Client: The most distinctive residue of this site is a tryptophan in a largely hydrophobic helical stretch of the target, a bacterial cyclase.

Target sequence: MHYSHRFTVKAPLSLVADFHRRSNSMGAITPPPIRARIHSAPESLQEGDRMDFTLWLGPVPVRWVAQIEQVTSHGFVDRQLKGPFATWVHRHTFAAIDEETTAVIDEVDATLHPNWFWKLVGLSMWLGLPILFAYRGWKTRRILESEMKAQTRA

Starting minibinder: DDEPRFEVASAVFFSFFIFPSGDLGSEEERERFIRYFRFLERKVKGRNPKAAEIYRKLIALLQ

Consultant: Every structure and outcome here is computed by a structure prediction model, not measured. The starting design is the first baseline, meaning the best so far, and it has no reliable placement on the target.

Client: What verdict would you give the first trial, G to D at position 25 of the binder?

Consultant: Unfavourable; predicted binding goes down. The swap adds a negative charge to a loop, but neither version docks convincingly, so no contact explains the drop.

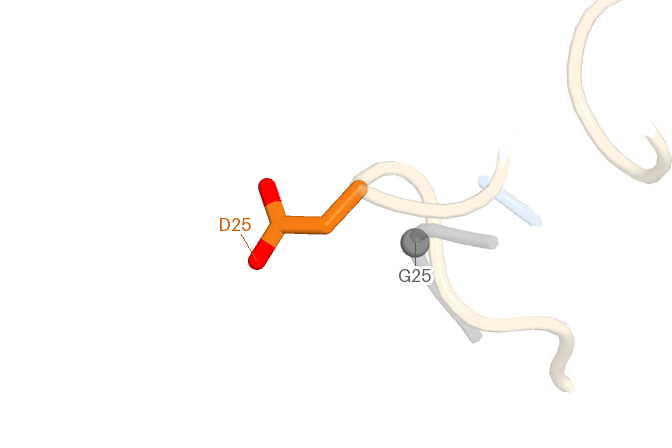
G to D at position 25, with no target residue near enough to draw; close-ups show old side chains in gray, new ones in orange and target residues in blue. Throughout, dashed lines are the polar contacts of just the one model drawn; the discussion ignores those that don't recur across predictions.

Client: Is binding enhanced by F to Y at position 17?

Consultant: No, it is predicted to be diminished. This ring in the binder's first helix gains a hydroxyl, and the placement stays uncertain.

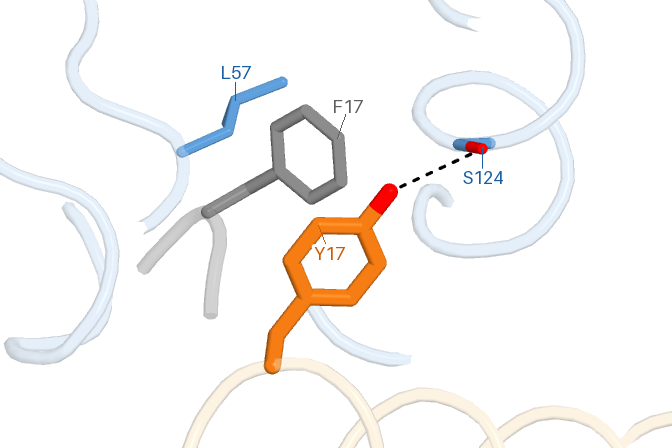
F to Y at position 17, with target L57 and S124.

Client: Verdict on L to K at position 62?

Consultant: Detrimental, as modelled. A charged side chain replaces a hydrophobic one in the third helix, with no dependable contacts to compare.

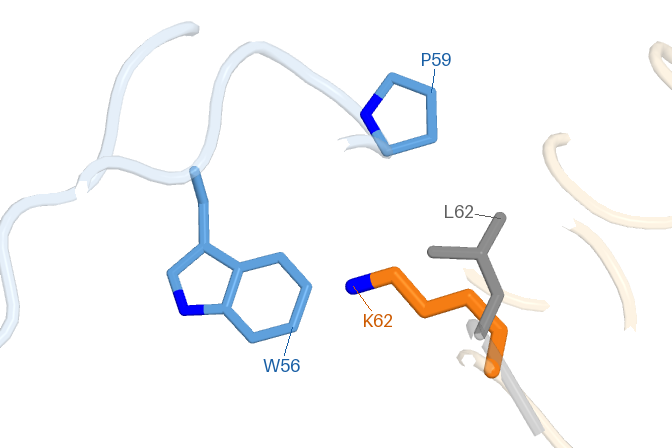
L to K at position 62, with target W56 and P59.

Client: Does R to Y at position 5, together with V to W at position 8, sacrifice binding strength?

Consultant: Yes, predicted strength is sacrificed. Two large aromatic rings on the first helix still leave the binder without a settled pose.

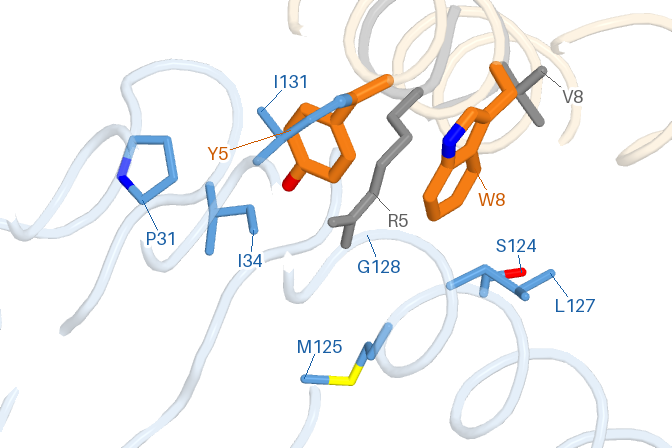
R to Y at position 5 and V to W at position 8, with target residues including S124, L127 and I131.

Client: Comment on whether L to N at position 61 favours or disfavours binding.

Consultant: It disfavours binding in the prediction. N is more polar and a poorer helix former, which may matter in the third helix, but there is no clear interface to inspect.

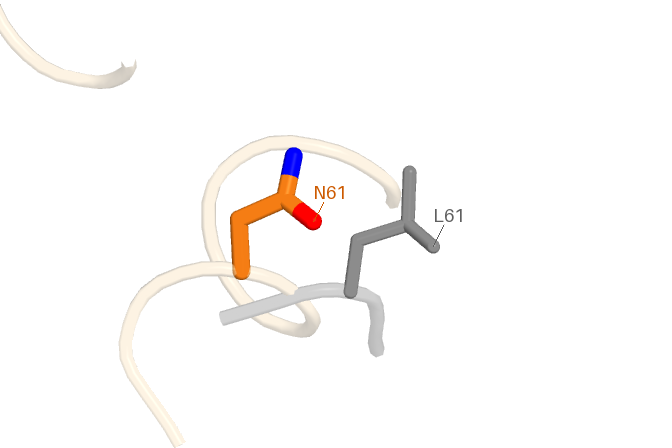
L to N at position 61, with no target residue in range.

Client: Does F to N at position 16 make the binder stick better?

Consultant: No, it is expected to make binding worse. The first helix trades a ring for a small amide, and docking remains unresolved.

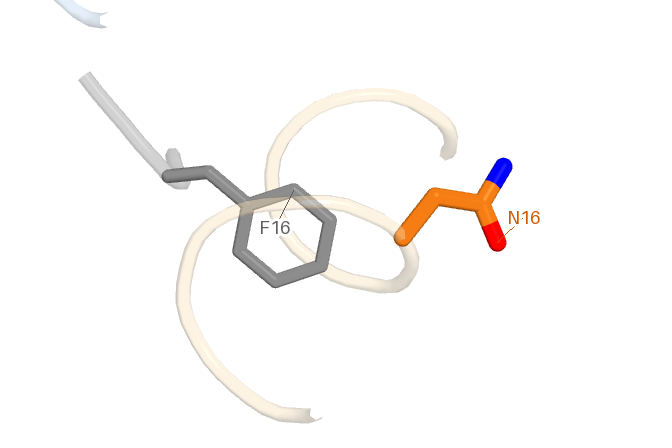
F to N at position 16, with no target residue nearby.

Client: What verdict would you give F to L at both positions 16 and 17?

Consultant: Unfavourable; computed binding goes down. Both positions stay hydrophobic but lose their rings. With no trustworthy pose, I cannot assign the loss to either.

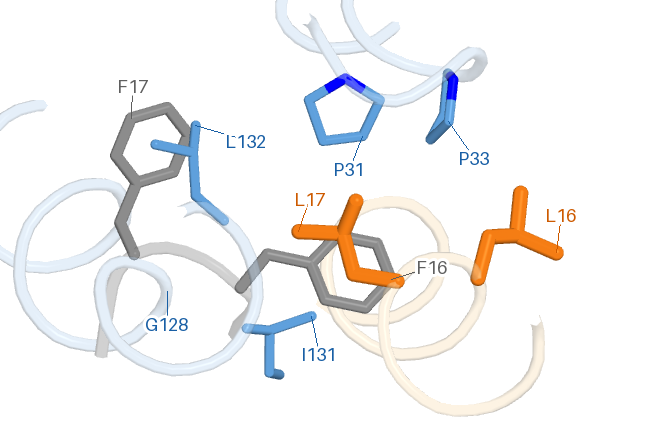
F to L at positions 16 and 17, with target residues including P31, P33 and I131.

Client: Is binding enhanced by F to V at position 37?

Consultant: No, the model has it diminished. This second-helix side chain shrinks, and again no reliable contacts show why that matters. The starting design remains the baseline.

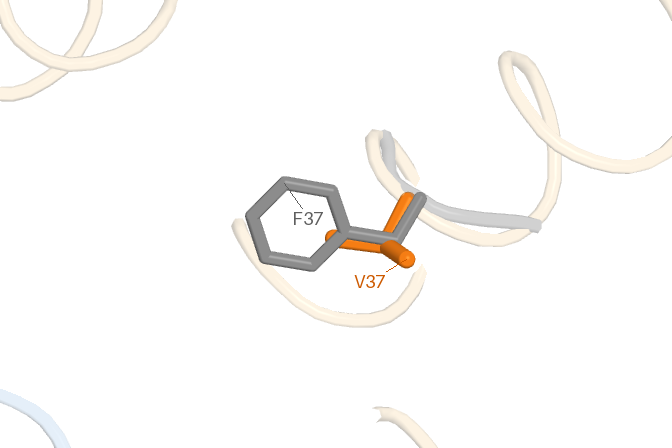
F to V at position 37, with no target residue close enough to show.

Client: Verdict on A to S at position 9?

Consultant: Beneficial, by a large predicted margin. The binder now takes a definite pose, in which S9, on the first helix, hydrogen bonds to the backbone of target S124 and rests against target L127. Hydrophobic surfaces can fit together in many ways, and a directional bond from the added hydroxyl plausibly selects one. This becomes the baseline.

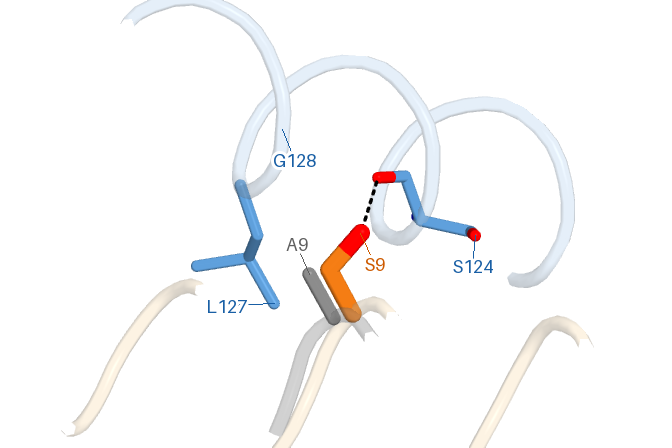
A to S at position 9, with target S124, L127 and G128.

Client: Does F to M at position 37 sacrifice binding strength?

Consultant: Yes, a great deal of predicted strength. Binder F37 lies against target L120, and with M the pose becomes unreliable. Since V also fared worse, the position may need a broad, rigid ring.

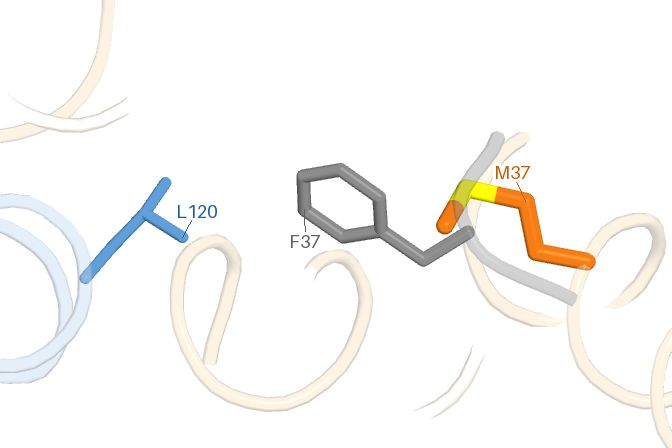
F to M at position 37, with target L120.

Client: Does G to Y at position 25 favour or disfavour binding?

Consultant: It strongly disfavours modelled binding. The backbone of binder G25 hydrogen bonds to target W116, the site's tryptophan, while the variant has no settled placement. G allows loop shapes that other residues adopt poorly, which could account for both Y and D here.

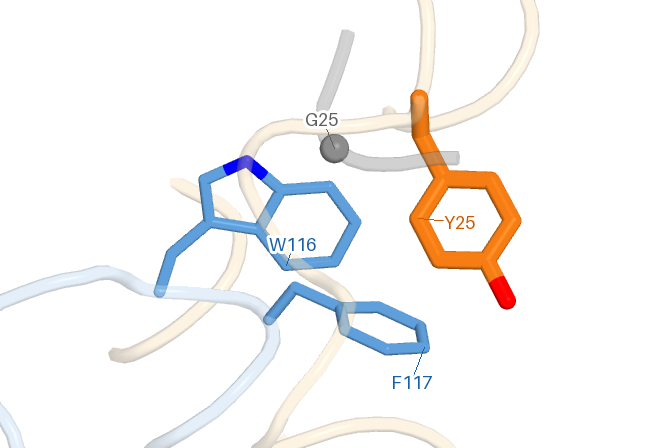
G to Y at position 25, with target W116 and F117.

Client: Does F to Y at position 16, with F to I at position 33, make the binder stick better?

Consultant: No, predicted binding is much worse. Binder F16 nestles among target P59, V60, F117, L120 and V121, and binder F33 covers target W116 and L120. The variant no longer docks clearly. A hydroxyl in oily surroundings or the loss of a ring could each be responsible.

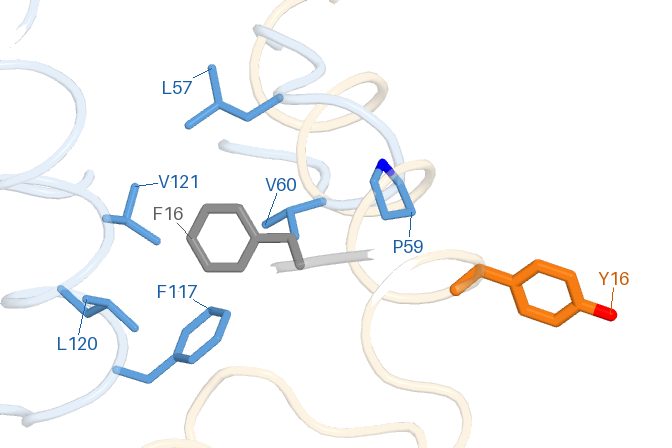
F to Y at position 16, with target residues including P59, F117 and L120.

Client: What verdict would you give F to V at position 33 plus L to W at position 62?

Consultant: Very unfavourable; expected binding falls sharply. Binder F33 and L62 both meet target W116 and L120, and the variant loses that defined arrangement. V may leave a gap, or W may crowd the patch; the pair cannot be separated.

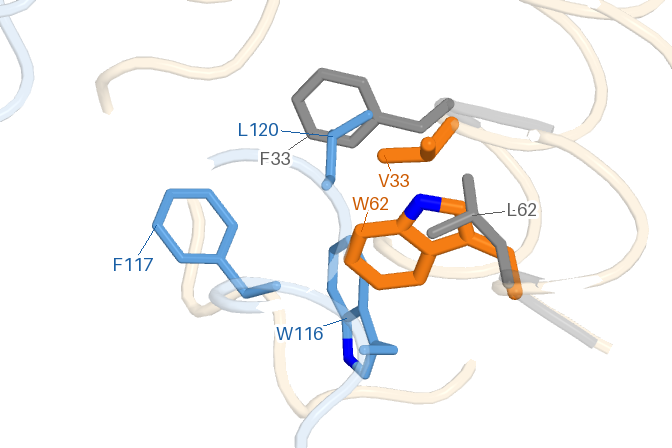
F to V at position 33 and L to W at position 62, with target W116, F117 and L120.

Client: Is binding enhanced by S to A at position 9 with R to E at position 30?

Consultant: No, it is greatly diminished in the prediction, and the pose turns uncertain. One swap removes the hydroxyl that bonds to target S124; the other reverses the charge of a second-helix residue lying against target W116. The starting design also has A9 and lacks a pose, so I suspect the hydroxyl, but E30 is not tested alone.

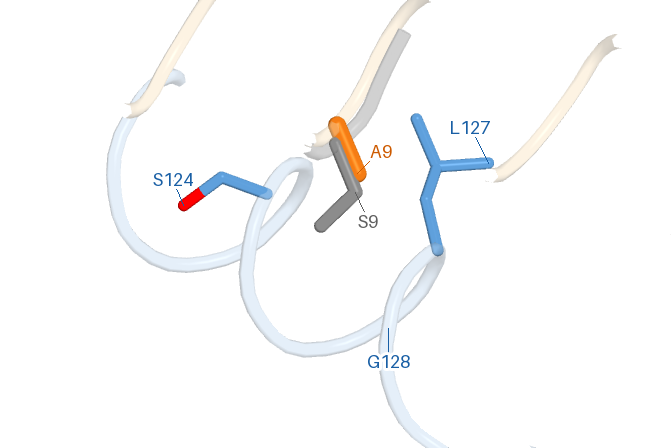
S to A at position 9, with target S124, L127 and G128.

Client: Verdict on V to I at position 12 with F to Y at position 17?

Consultant: Beneficial, as computed. Binder I12 keeps the contacts V12 makes with target L120 and S124, and also reaches L123. Binder Y17 lies on target G58 and P59, just as F17 does, while binder L58 loses touch with target L120. The longer I12 may fill space better, but neither swap is isolated on this baseline, and Y17 alone hurt only in a design without a pose. Both swaps join the baseline.

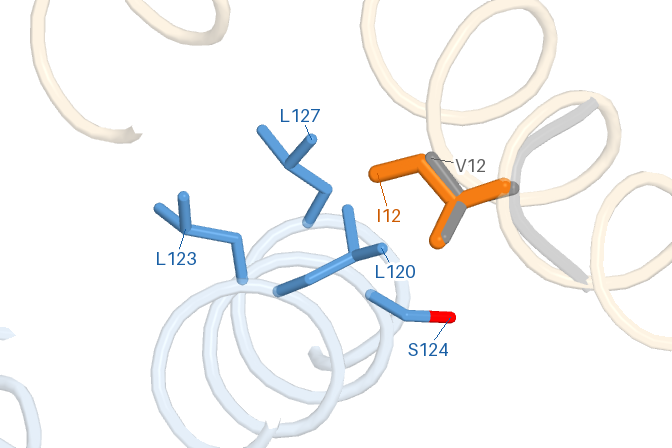
V to I at position 12, with target L120, L123, S124 and L127.

Client: Does R to L at position 5 sacrifice binding strength?

Consultant: Yes, heavily, according to the model. Binder R5 stretches across target L127 and P130, whereas L5 only grazes L127. Binder D2 also leaves target P130, binder I54 leaves target L127, and binder L58 shifts from target L123 to L120. The long, flexible side chain of R seems to provide packing that a shorter hydrophobic one cannot.

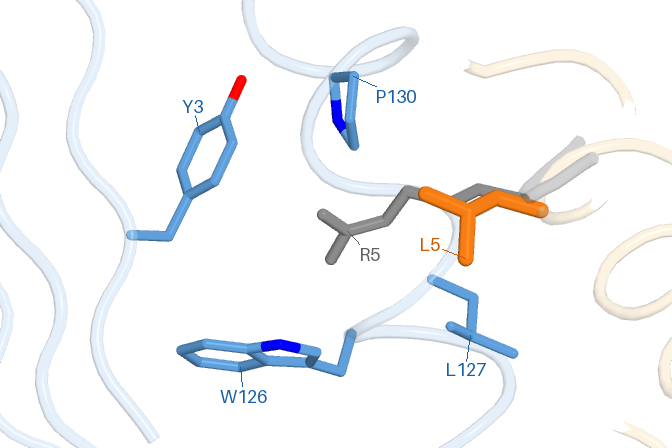
R to L at position 5, with target Y3, W126, L127 and P130.

Client: Comment on whether F to P at position 6 favours or disfavours binding.

Consultant: It disfavours predicted binding severely. Binder F6 leans on target I131, and the variant has no dependable pose. P removes the ring and lacks the backbone hydrogen that helices use, so lost packing and a distorted first helix are both plausible causes.

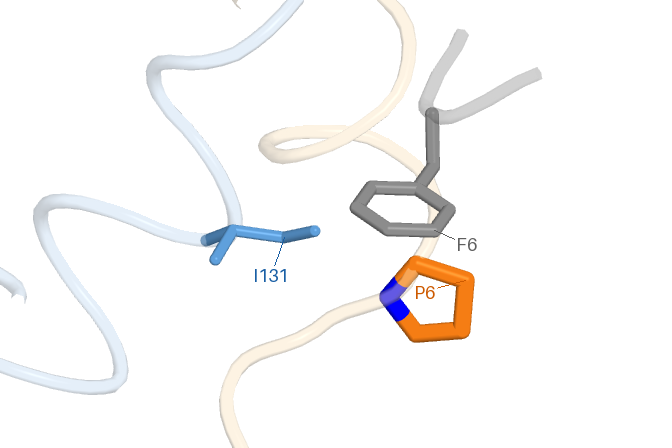
F to P at position 6, with target I131.

Client: Does F to L at position 16, on its own, make the binder stick better?

Consultant: No, modelled binding is far worse. Binder F16 bridges target P59 and V60 to F117, L120 and V121, and with L the docking becomes doubtful. L probably cannot fill that space. Designs with N or Y here also fared worse, consistent with a need for a full, nonpolar ring.

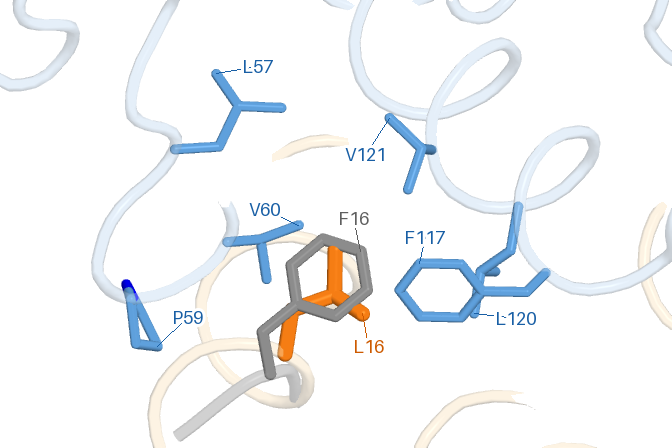
F to L at position 16, with target residues including P59, V60, F117 and V121.

Client: What verdict would you give F to I at position 13?

Consultant: Favourable; predicted binding goes up. Binder F13 touches target L57 and G58, while I13 keeps only L57. However, binder S9 gains further hydrogen bonds to target S124, and binder L58 regains target L120. The smaller side chain may let the first helix seat more snugly. This swap is kept.

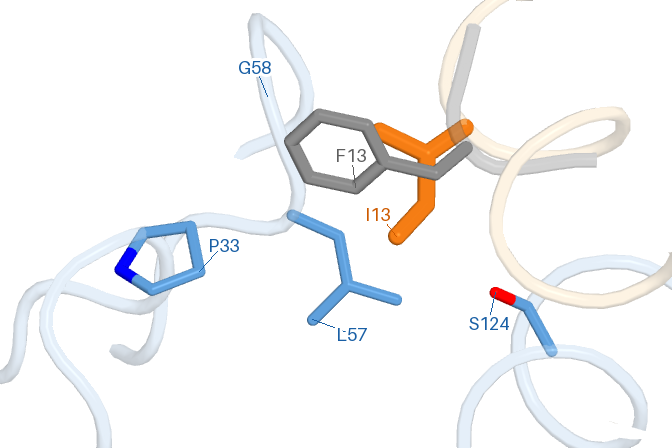
F to I at position 13, with target P33, L57, G58 and S124.

Client: Which design is best overall?

Consultant: That last one, carrying S9, I12, I13 and Y17. It has a confidently modelled interface and is predicted to bind far better than the start.

Final sequence: DDEPRFEVSSAIIFSFYIFPSGDLGSEEERERFIRYFRFLERKVKGRNPKAAEIYRKLIALLQ

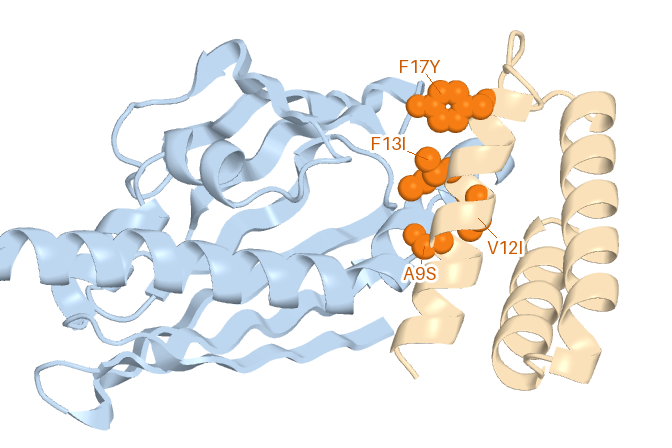
The final complex, with the target in pale blue, the binder in pale orange and the side chains that differ from the start as orange spheres.

Client: What does this target want from a binder?

Consultant: The predictions favour a broad hydrophobic face with a small polar anchor, S at binder position 9, bonding to target S124. They favour F at position 16, between the target's P59 and its helical stretch, and F at position 37 against target L120. Target W116 is met by the backbone of binder G25 and by binder F33 and L62, though the evidence for those side chains is less direct.

Along the binder's first helix, they favour a long R at position 5 over target L127 and P130, F at position 6 on target I131, and the more compact I at position 13 beside target L57. I at position 12 and Y at position 17 are supported as a pair.

They argue against shrinking the rings at positions 16 and 37, replacing the loop's G25, putting P at position 6, or assuming that a more hydrophobic residue always helps, as L at position 5 does not.